Nanobody design against a PTS EIIB type-4 domain-containing protein from Bacillota

Target sequence, possibly one domain of the protein: MIMTLRIDERLIHGQVIATWLKSLSISHIIVANDAAAKDEVLQKTLKMVLPPEQKCLMKGVEDAIRILRDPRCDDMRILLVTANPADAYSLVKSVKGIPEVNLANYGSITKAKVQGKVTVSGMVYLDSEDIEATNALIGTGIPVFTQKTPSDPKKKLTHIS

Starting nanobody (VHH), numbered sequentially along the chain: QVQLVESGGGLVQAGGSLRLSCAASGATSAILLMTWFRQAPGKEREFVAAVLWNDPGTTYLPSVKGRFTISRDNAKNTVYLQMSSLKPEDTAVYYCGGKVINSRRPGELIDYWGQGTQVTVSS

All structures and binding changes described here were computed predictions, not measurements.

1. The first mutant was L52H in CDR2, where the binder's Leu52 rested against Thr45 and Leu46 of a target helix. The predicted result was a large loss of binding relative to the parent, the starting design. No reliable pose emerged, leaving the contacts of His52 unknown. A flat, polar ring was probably a poor substitute for leucine beside the target's Leu46.

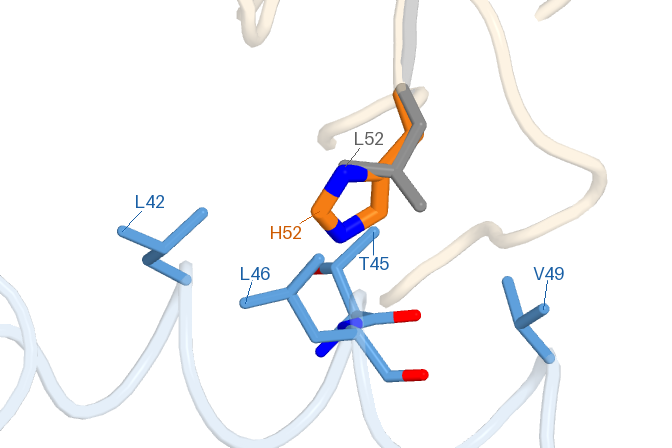
L52H is overlaid on the parent's pose near target Leu42, Thr45, Leu46 and Val49, with the old side chain gray, the new one orange and target residues blue. The close-ups each come from a single predicted structure, whose polar contacts are dashed; the text goes by what most predictions agree on, which may be fewer bonds.

2. L32I changed a CDR1 leucine that lay against the target's Arg10 and Leu42. The prediction was strongly destabilizing for binding, and the mutant could not be placed with confidence. Isoleucine is as large and hydrophobic as leucine but branches closer to the backbone, which suggested that shape mattered here.

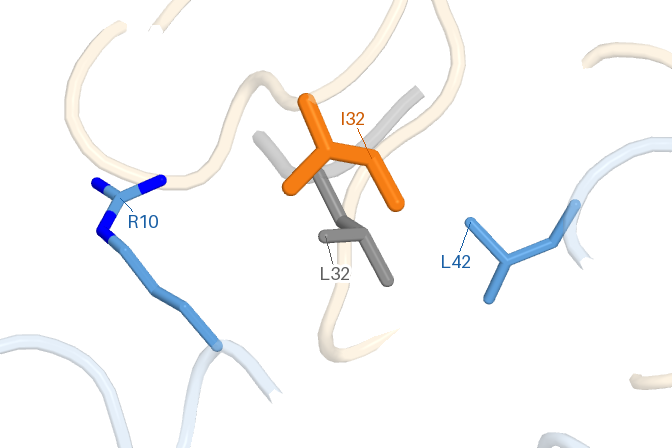
L32I is shown with target Arg10 and Leu42.

3. T59K replaced a CDR2 threonine that leaned on the target's Lys44 and hydrogen-bonded to Thr45, including its backbone. Interaction was predicted to be disfavoured. Lys59 found no lasting partner and the pose shifted. The binder's Leu32 and Leu33 left target Leu42 and its Phe47 left Val41, while its Leu52 and Leu109 reached Met48 and Val41, respectively. The short threonine may have helped to position the binder along this helix.

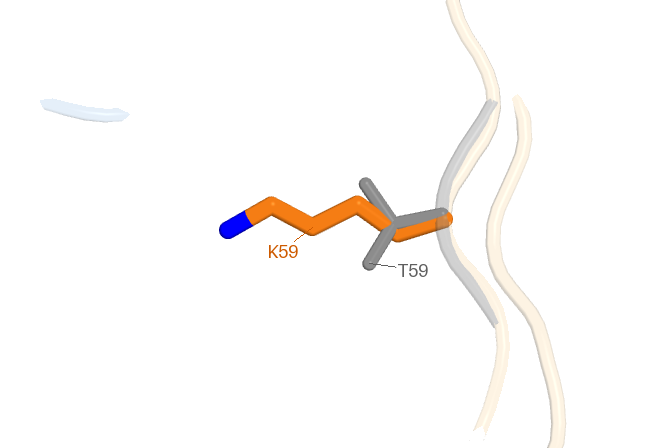
T59K is shown with the parent overlaid on the mutant's pose and no target residue near enough to draw.

4. I101P altered CDR3, where Ile101 sat against the target's Glu9, Arg10 and Ile109. Computed binding fell far below that of the parent, and no dependable pose was found. Proline offers less hydrophobic reach and restricts the backbone, either of which could have disrupted this contact.

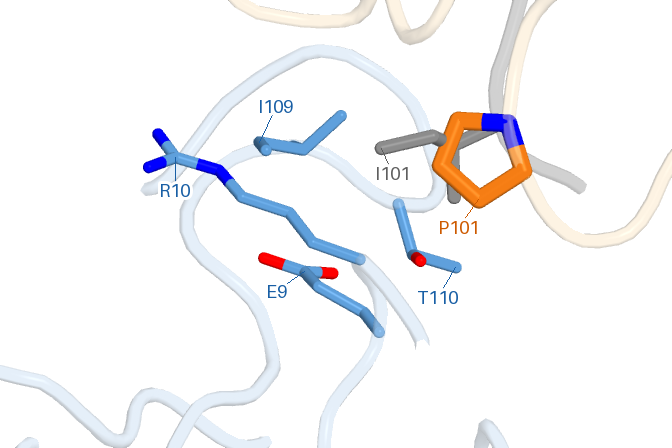
I101P is shown with target Glu9, Arg10, Ile109 and Thr110.

5. I101D put an acid in place of the same isoleucine, beside the target's Glu9, Arg10 and Ile109. The verdict was a severe predicted destabilization, again without a trustworthy pose. Although aspartate could in principle pair with Arg10, it would also face Glu9 and give up the nonpolar contact with Ile109, a likely net cost.

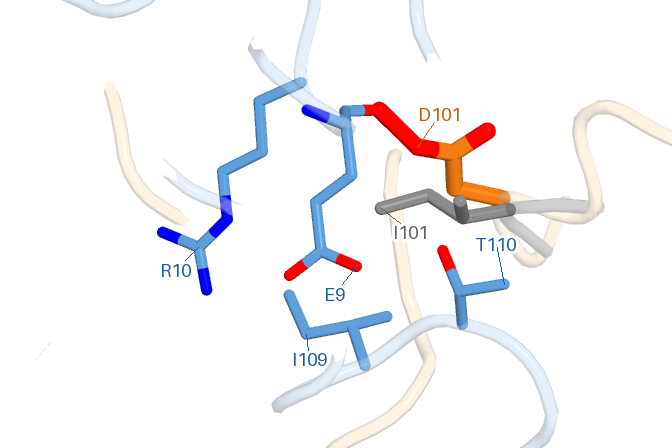
I101D is shown with target Glu9, Arg10, Ile109 and Thr110.

6. N54Y+N102R combined two mutations. Asn54 in CDR2 only grazed the target's Arg10, and Asn102 in CDR3 had no consistent partner. Interaction was predicted to be favoured, and this mutant became the parent. Tyr54 settled against Arg10, while Arg102 also lacked a partner. The binder's Asp55 gained a salt bridge to Arg10, which lost its contact with Ile101 and its hydrogen bonds to the backbones of Ser29 and Ile31. An aromatic ring suits the flat, charged end of arginine, making Tyr54 a plausible contributor, but neither mutation was tested alone.

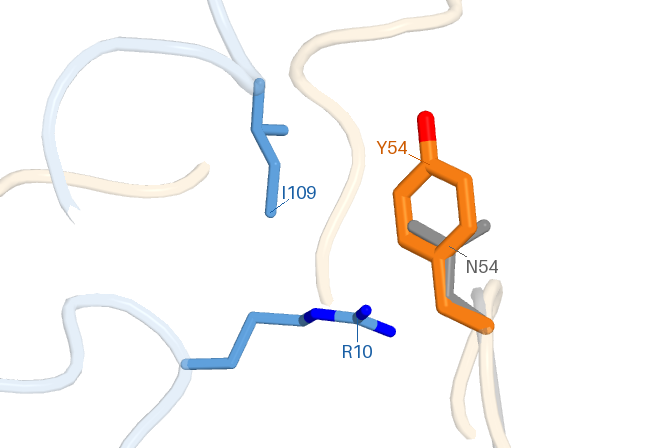
The N54Y mutation is shown with target Arg10 and Ile109.

7. G57D added a side chain to CDR2 where Gly57 just brushed the target's Thr45, Met48 and Val49. Modelled binding showed a steep loss against the new parent, and the pose was unresolved. A carboxylate pressed against this largely nonpolar stretch of helix would probably shed water without gaining a compensating partner.

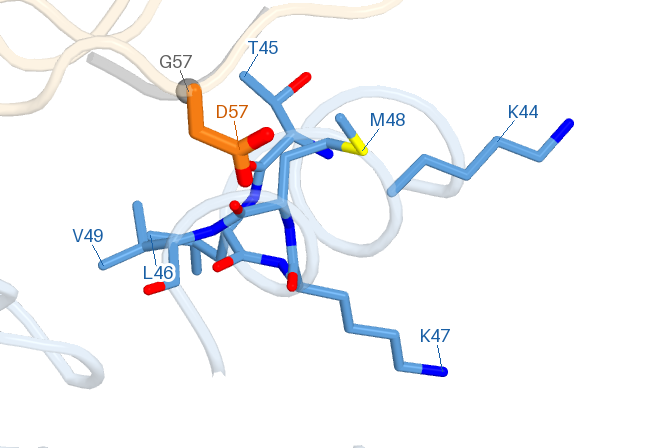
G57D is overlaid on the parent's pose beside target residues Lys44 through Val49.

8. I101K tried a positive charge in place of Ile101, which in this parent contacted the target's Glu9 and Ile109. It was predicted to be heavily destabilizing, and no credible pose resulted. Nearby Glu9 was evidently not enough to make lysine acceptable. Taken with proline and aspartate, this pointed to a need for isoleucine's hydrophobic bulk.

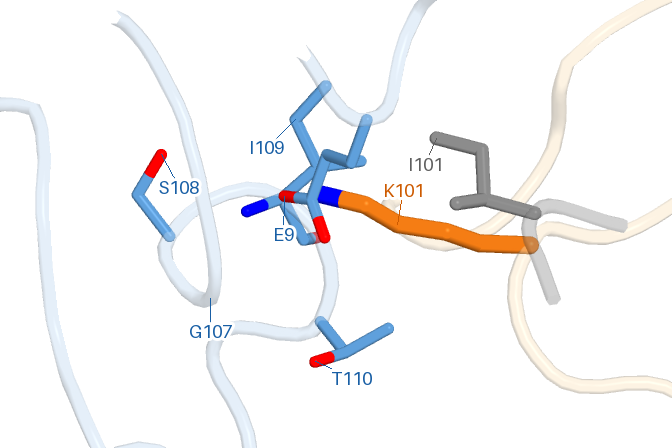
I101K is overlaid on the parent's pose near target Glu9, Gly107, Ser108, Ile109 and Thr110.

9. G57Y+T59I changed two CDR2 residues: Gly57, lightly touching the target's Thr45, Met48 and Val49, and Thr59, now resting on Lys44. Interaction was predicted to be strongly disfavoured, and the complex could not be modelled convincingly. Tyrosine may have been too large for the space beside the helix, and isoleucine lacks threonine's hydroxyl, but their effects could not be separated.

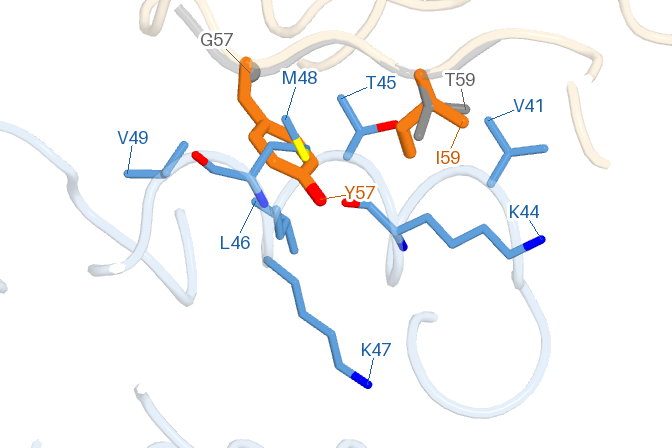
G57Y+T59I is overlaid on the parent's pose near target Val41 and residues Lys44 through Val49.

10. S103P replaced a CDR3 serine that contacted the target's Tyr106 and hydrogen-bonded through its backbone to Asn84. The result was a predicted gain in binding, and the mutation was carried forward. Pro103 itself only skimmed target Thr110, but the binder's Pro106 met Tyr106, its Leu32 met Arg10 and its Lys99 lay against Asp39. The binder's Asp55 and Arg104 lost their salt bridges to Arg10 and Asp130, respectively, and Ile101 left Glu9. These mixed changes did not explain the gain, though proline may have stiffened CDR3 in a useful shape.

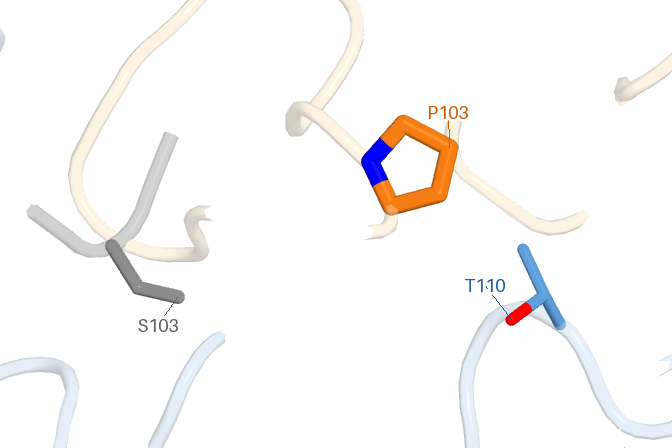
S103P is shown near target Thr110, with the parent overlaid on the mutant's pose.

11. L109F enlarged the binder's Leu109, a CDR3 residue that sat on the target's Ala35. It was computed to be stabilizing for binding, and the mutant became the parent. Phe109 kept Ala35 and also reached Leu42, probably filling a hydrophobic space between two target helices. Elsewhere, target Arg10 regained its salt bridge to Asp55 and hydrogen-bonded to the Tyr54 backbone. The binder's Pro106 met Lys111, while Lys99 no longer lay as closely against Asp39.

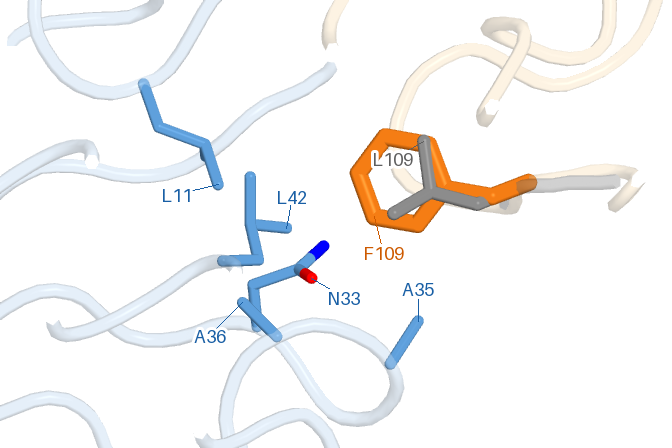
L109F is shown with target Leu11, Asn33, Ala35, Ala36 and Leu42.

12. P103H replaced the new CDR3 proline, whose backbone by now hydrogen-bonded to the target's Lys111. Interaction was predicted to be disfavoured. His103 made only a glancing contact with Thr110, and the binder's Tyr54, Ile101 and Pro106 lost contact with target Ile109, Thr110 and Lys111, respectively. Both serine and histidine had thus fared worse than proline, consistent with a role in holding the loop's shape.

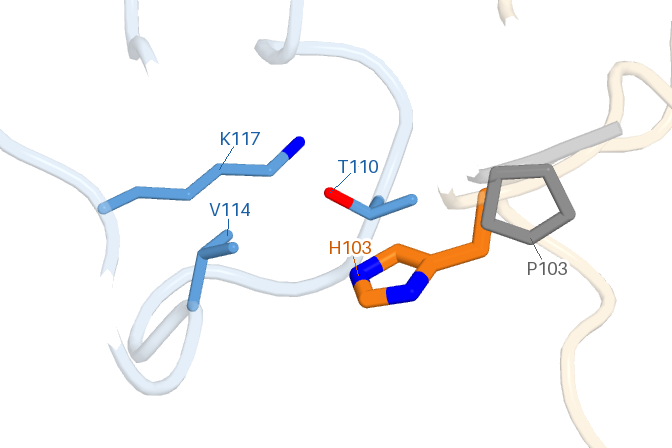
P103H is shown with target Thr110, Val114 and Lys117.

13. G57A added a single methyl group to CDR2, where glycine faintly touched the target's Thr45, Met48 and Val49. Predicted binding was about level with the parent, which was retained. Ala57 fitted against Met48 and Val49, while the Tyr54 backbone lost its hydrogen bond to target Arg10. The site appeared to have room for a small nonpolar group, without a net benefit.

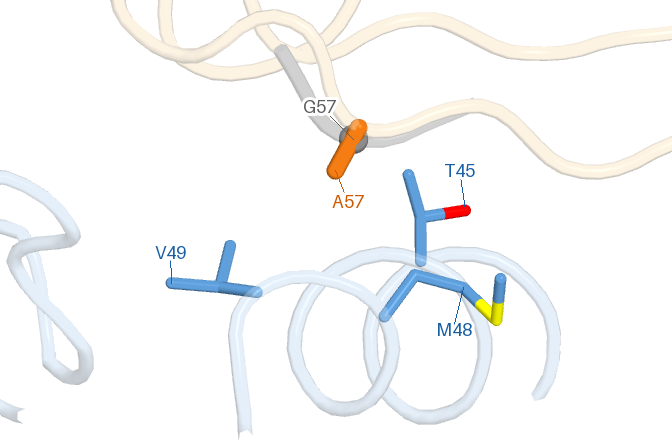
G57A is shown with target Thr45, Met48 and Val49.

14. G107R changed a CDR3 glycine whose backbone hydrogen-bonded to the target's Asn33. The prediction was sharply destabilizing for binding. Arg107 merely brushed Asp34, Ala35 and Asp87, forming no salt bridge with either acid. The binder's Pro106 lost its backbone hydrogen bond to target Asn84 and its contact with Tyr106, and Ile101 left Thr110. The long side chain probably kept the loop from lying close to the target.

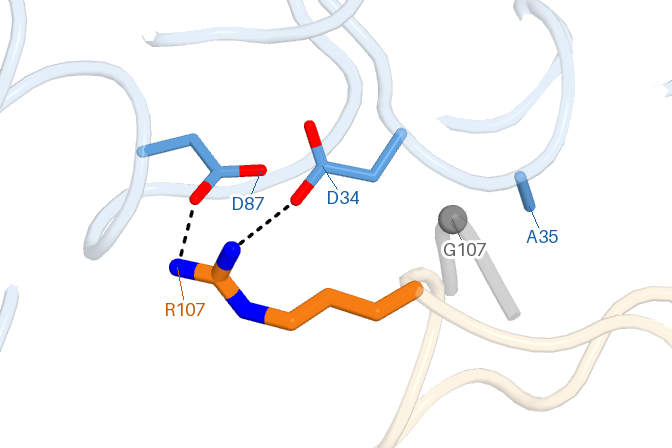
G107R is shown near target Asp34, Ala35 and Asp87, with the parent overlaid on the mutant's pose.

15. T35S+A50L altered two residues at the edge of contact. Thr35 in CDR1 grazed the target's Val41, and Ala50 in CDR2 grazed Val41 and Thr45. Interaction was predicted to be greatly disfavoured. Ser35 had no persistent contact, and Leu50 reached target Met48. The binder's Leu32 and Leu33 both lost Leu42, and Leu32 also lost Arg10. The larger Leu50 may have displaced the binder along the helix, although the serine could have contributed too.

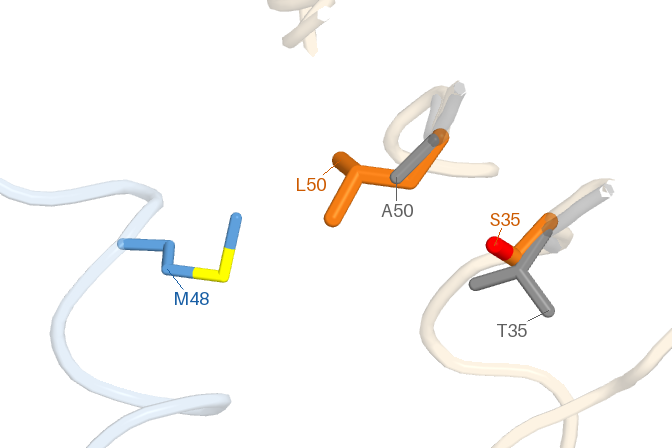
T35S+A50L is shown near target Met48, with the parent overlaid on the mutant's pose.

16. G107I placed a branched hydrophobic residue at the CDR3 glycine that bonded through its backbone to the target's Asn33. Computed binding dropped far below the parent's. Ile107 lay against target Asn84, and the binder's Lys99 closed on Asp39. However, the Asn33 bond was gone, as were the hydrogen bonds from binder Pro106 to Asn84 and from Ser29 to the Ile109 backbone, and Leu32 left Arg10. Two chemically different replacements had now cost binding in the predictions, suggesting that the loop needed glycine's small size or backbone freedom.

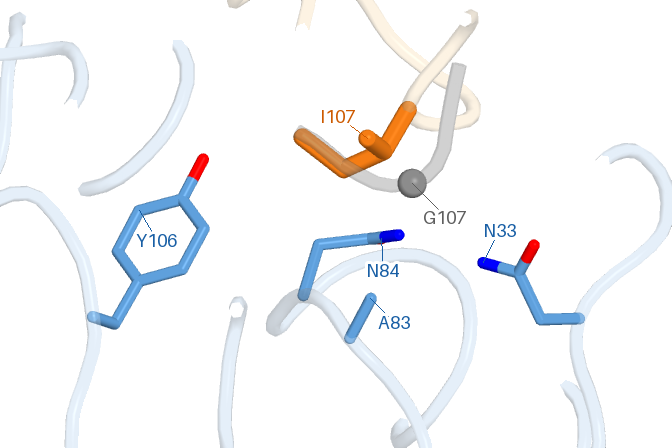
G107I is shown with target Asn33, Ala83, Asn84 and Tyr106.

17. L32N substituted a polar amide for the CDR1 leucine lying against the target's Arg10 and Leu42. It was predicted to be strongly destabilizing. Asn32 kept only marginal contact with both. The binder's Asp55 gained target His13 but lost Val49 and its salt bridge to Arg10, and Tyr54 left Ile109. Together with L32I, this suggested that the position required both the hydrophobicity and the shape of leucine.

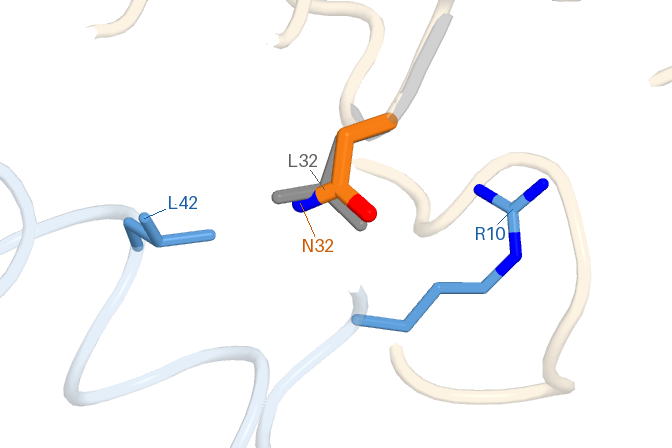
L32N is shown with target Arg10 and Leu42.

The best design was mutant 11, carrying N54Y+N102R+S103P+L109F. It was predicted to bind far better than the starting nanobody, with a confidently modelled interface.

Final sequence: QVQLVESGGGLVQAGGSLRLSCAASGATSAILLMTWFRQAPGKEREFVAAVLWYDPGTTYLPSVKGRFTISRDNAKNTVYLQMSSLKPEDTAVYYCGGKVIRPRRPGEFIDYWGQGTQVTVSS

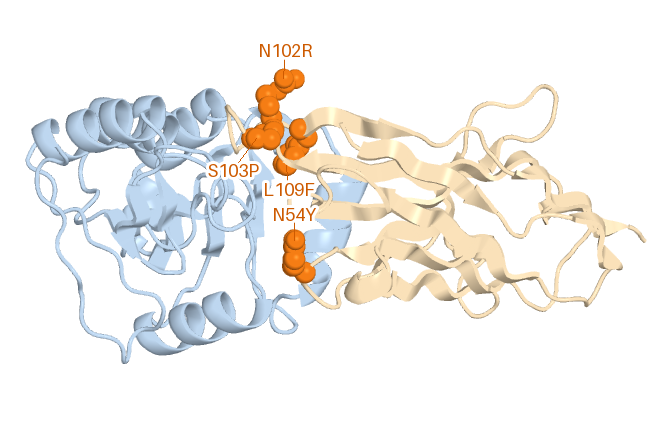
The whole final complex is shown with the target pale blue, the binder pale orange and the side chains that differ from the start as orange spheres.

The predictions favoured hydrophobic cover of the target's helical surface from Val41 to Val49. The binder's Leu32, Leu33 and Phe109 converged on Leu42, its Leu52 lay against Thr45 and Leu46, and framework Phe47 covered Val41. Polar contacts complemented these, with binder Thr59 hydrogen-bonded to Thr45 and Lys99 paired with Asp39. Target Arg10 was met by an aromatic ring at binder position 54 and an acid at 55, which also bonded to the Gly14 backbone. Tyr54 was only ever introduced together with Arg102, which showed no steady interaction of its own.

Along the target's loop from Tyr106 to Lys111, the predictions favoured isoleucine at binder position 101 and proline at 103. Glycine was preferred at 107, where its backbone and that of Pro106 bonded to target Asn33 and Asn84, respectively. Position 57 accepted glycine or alanine.

The substitutions to avoid, according to the predictions, were polar residues at binder positions 32 and 52, even isoleucine at 32, charge or proline at 101, aspartate at 57, lysine at 59, histidine at 103 and bulky side chains at 107. The pairs G57Y+T59I and T35S+A50L were also disfavoured. A nearby opposite charge on the target was not enough to justify a charged residue where the binder already fitted closely.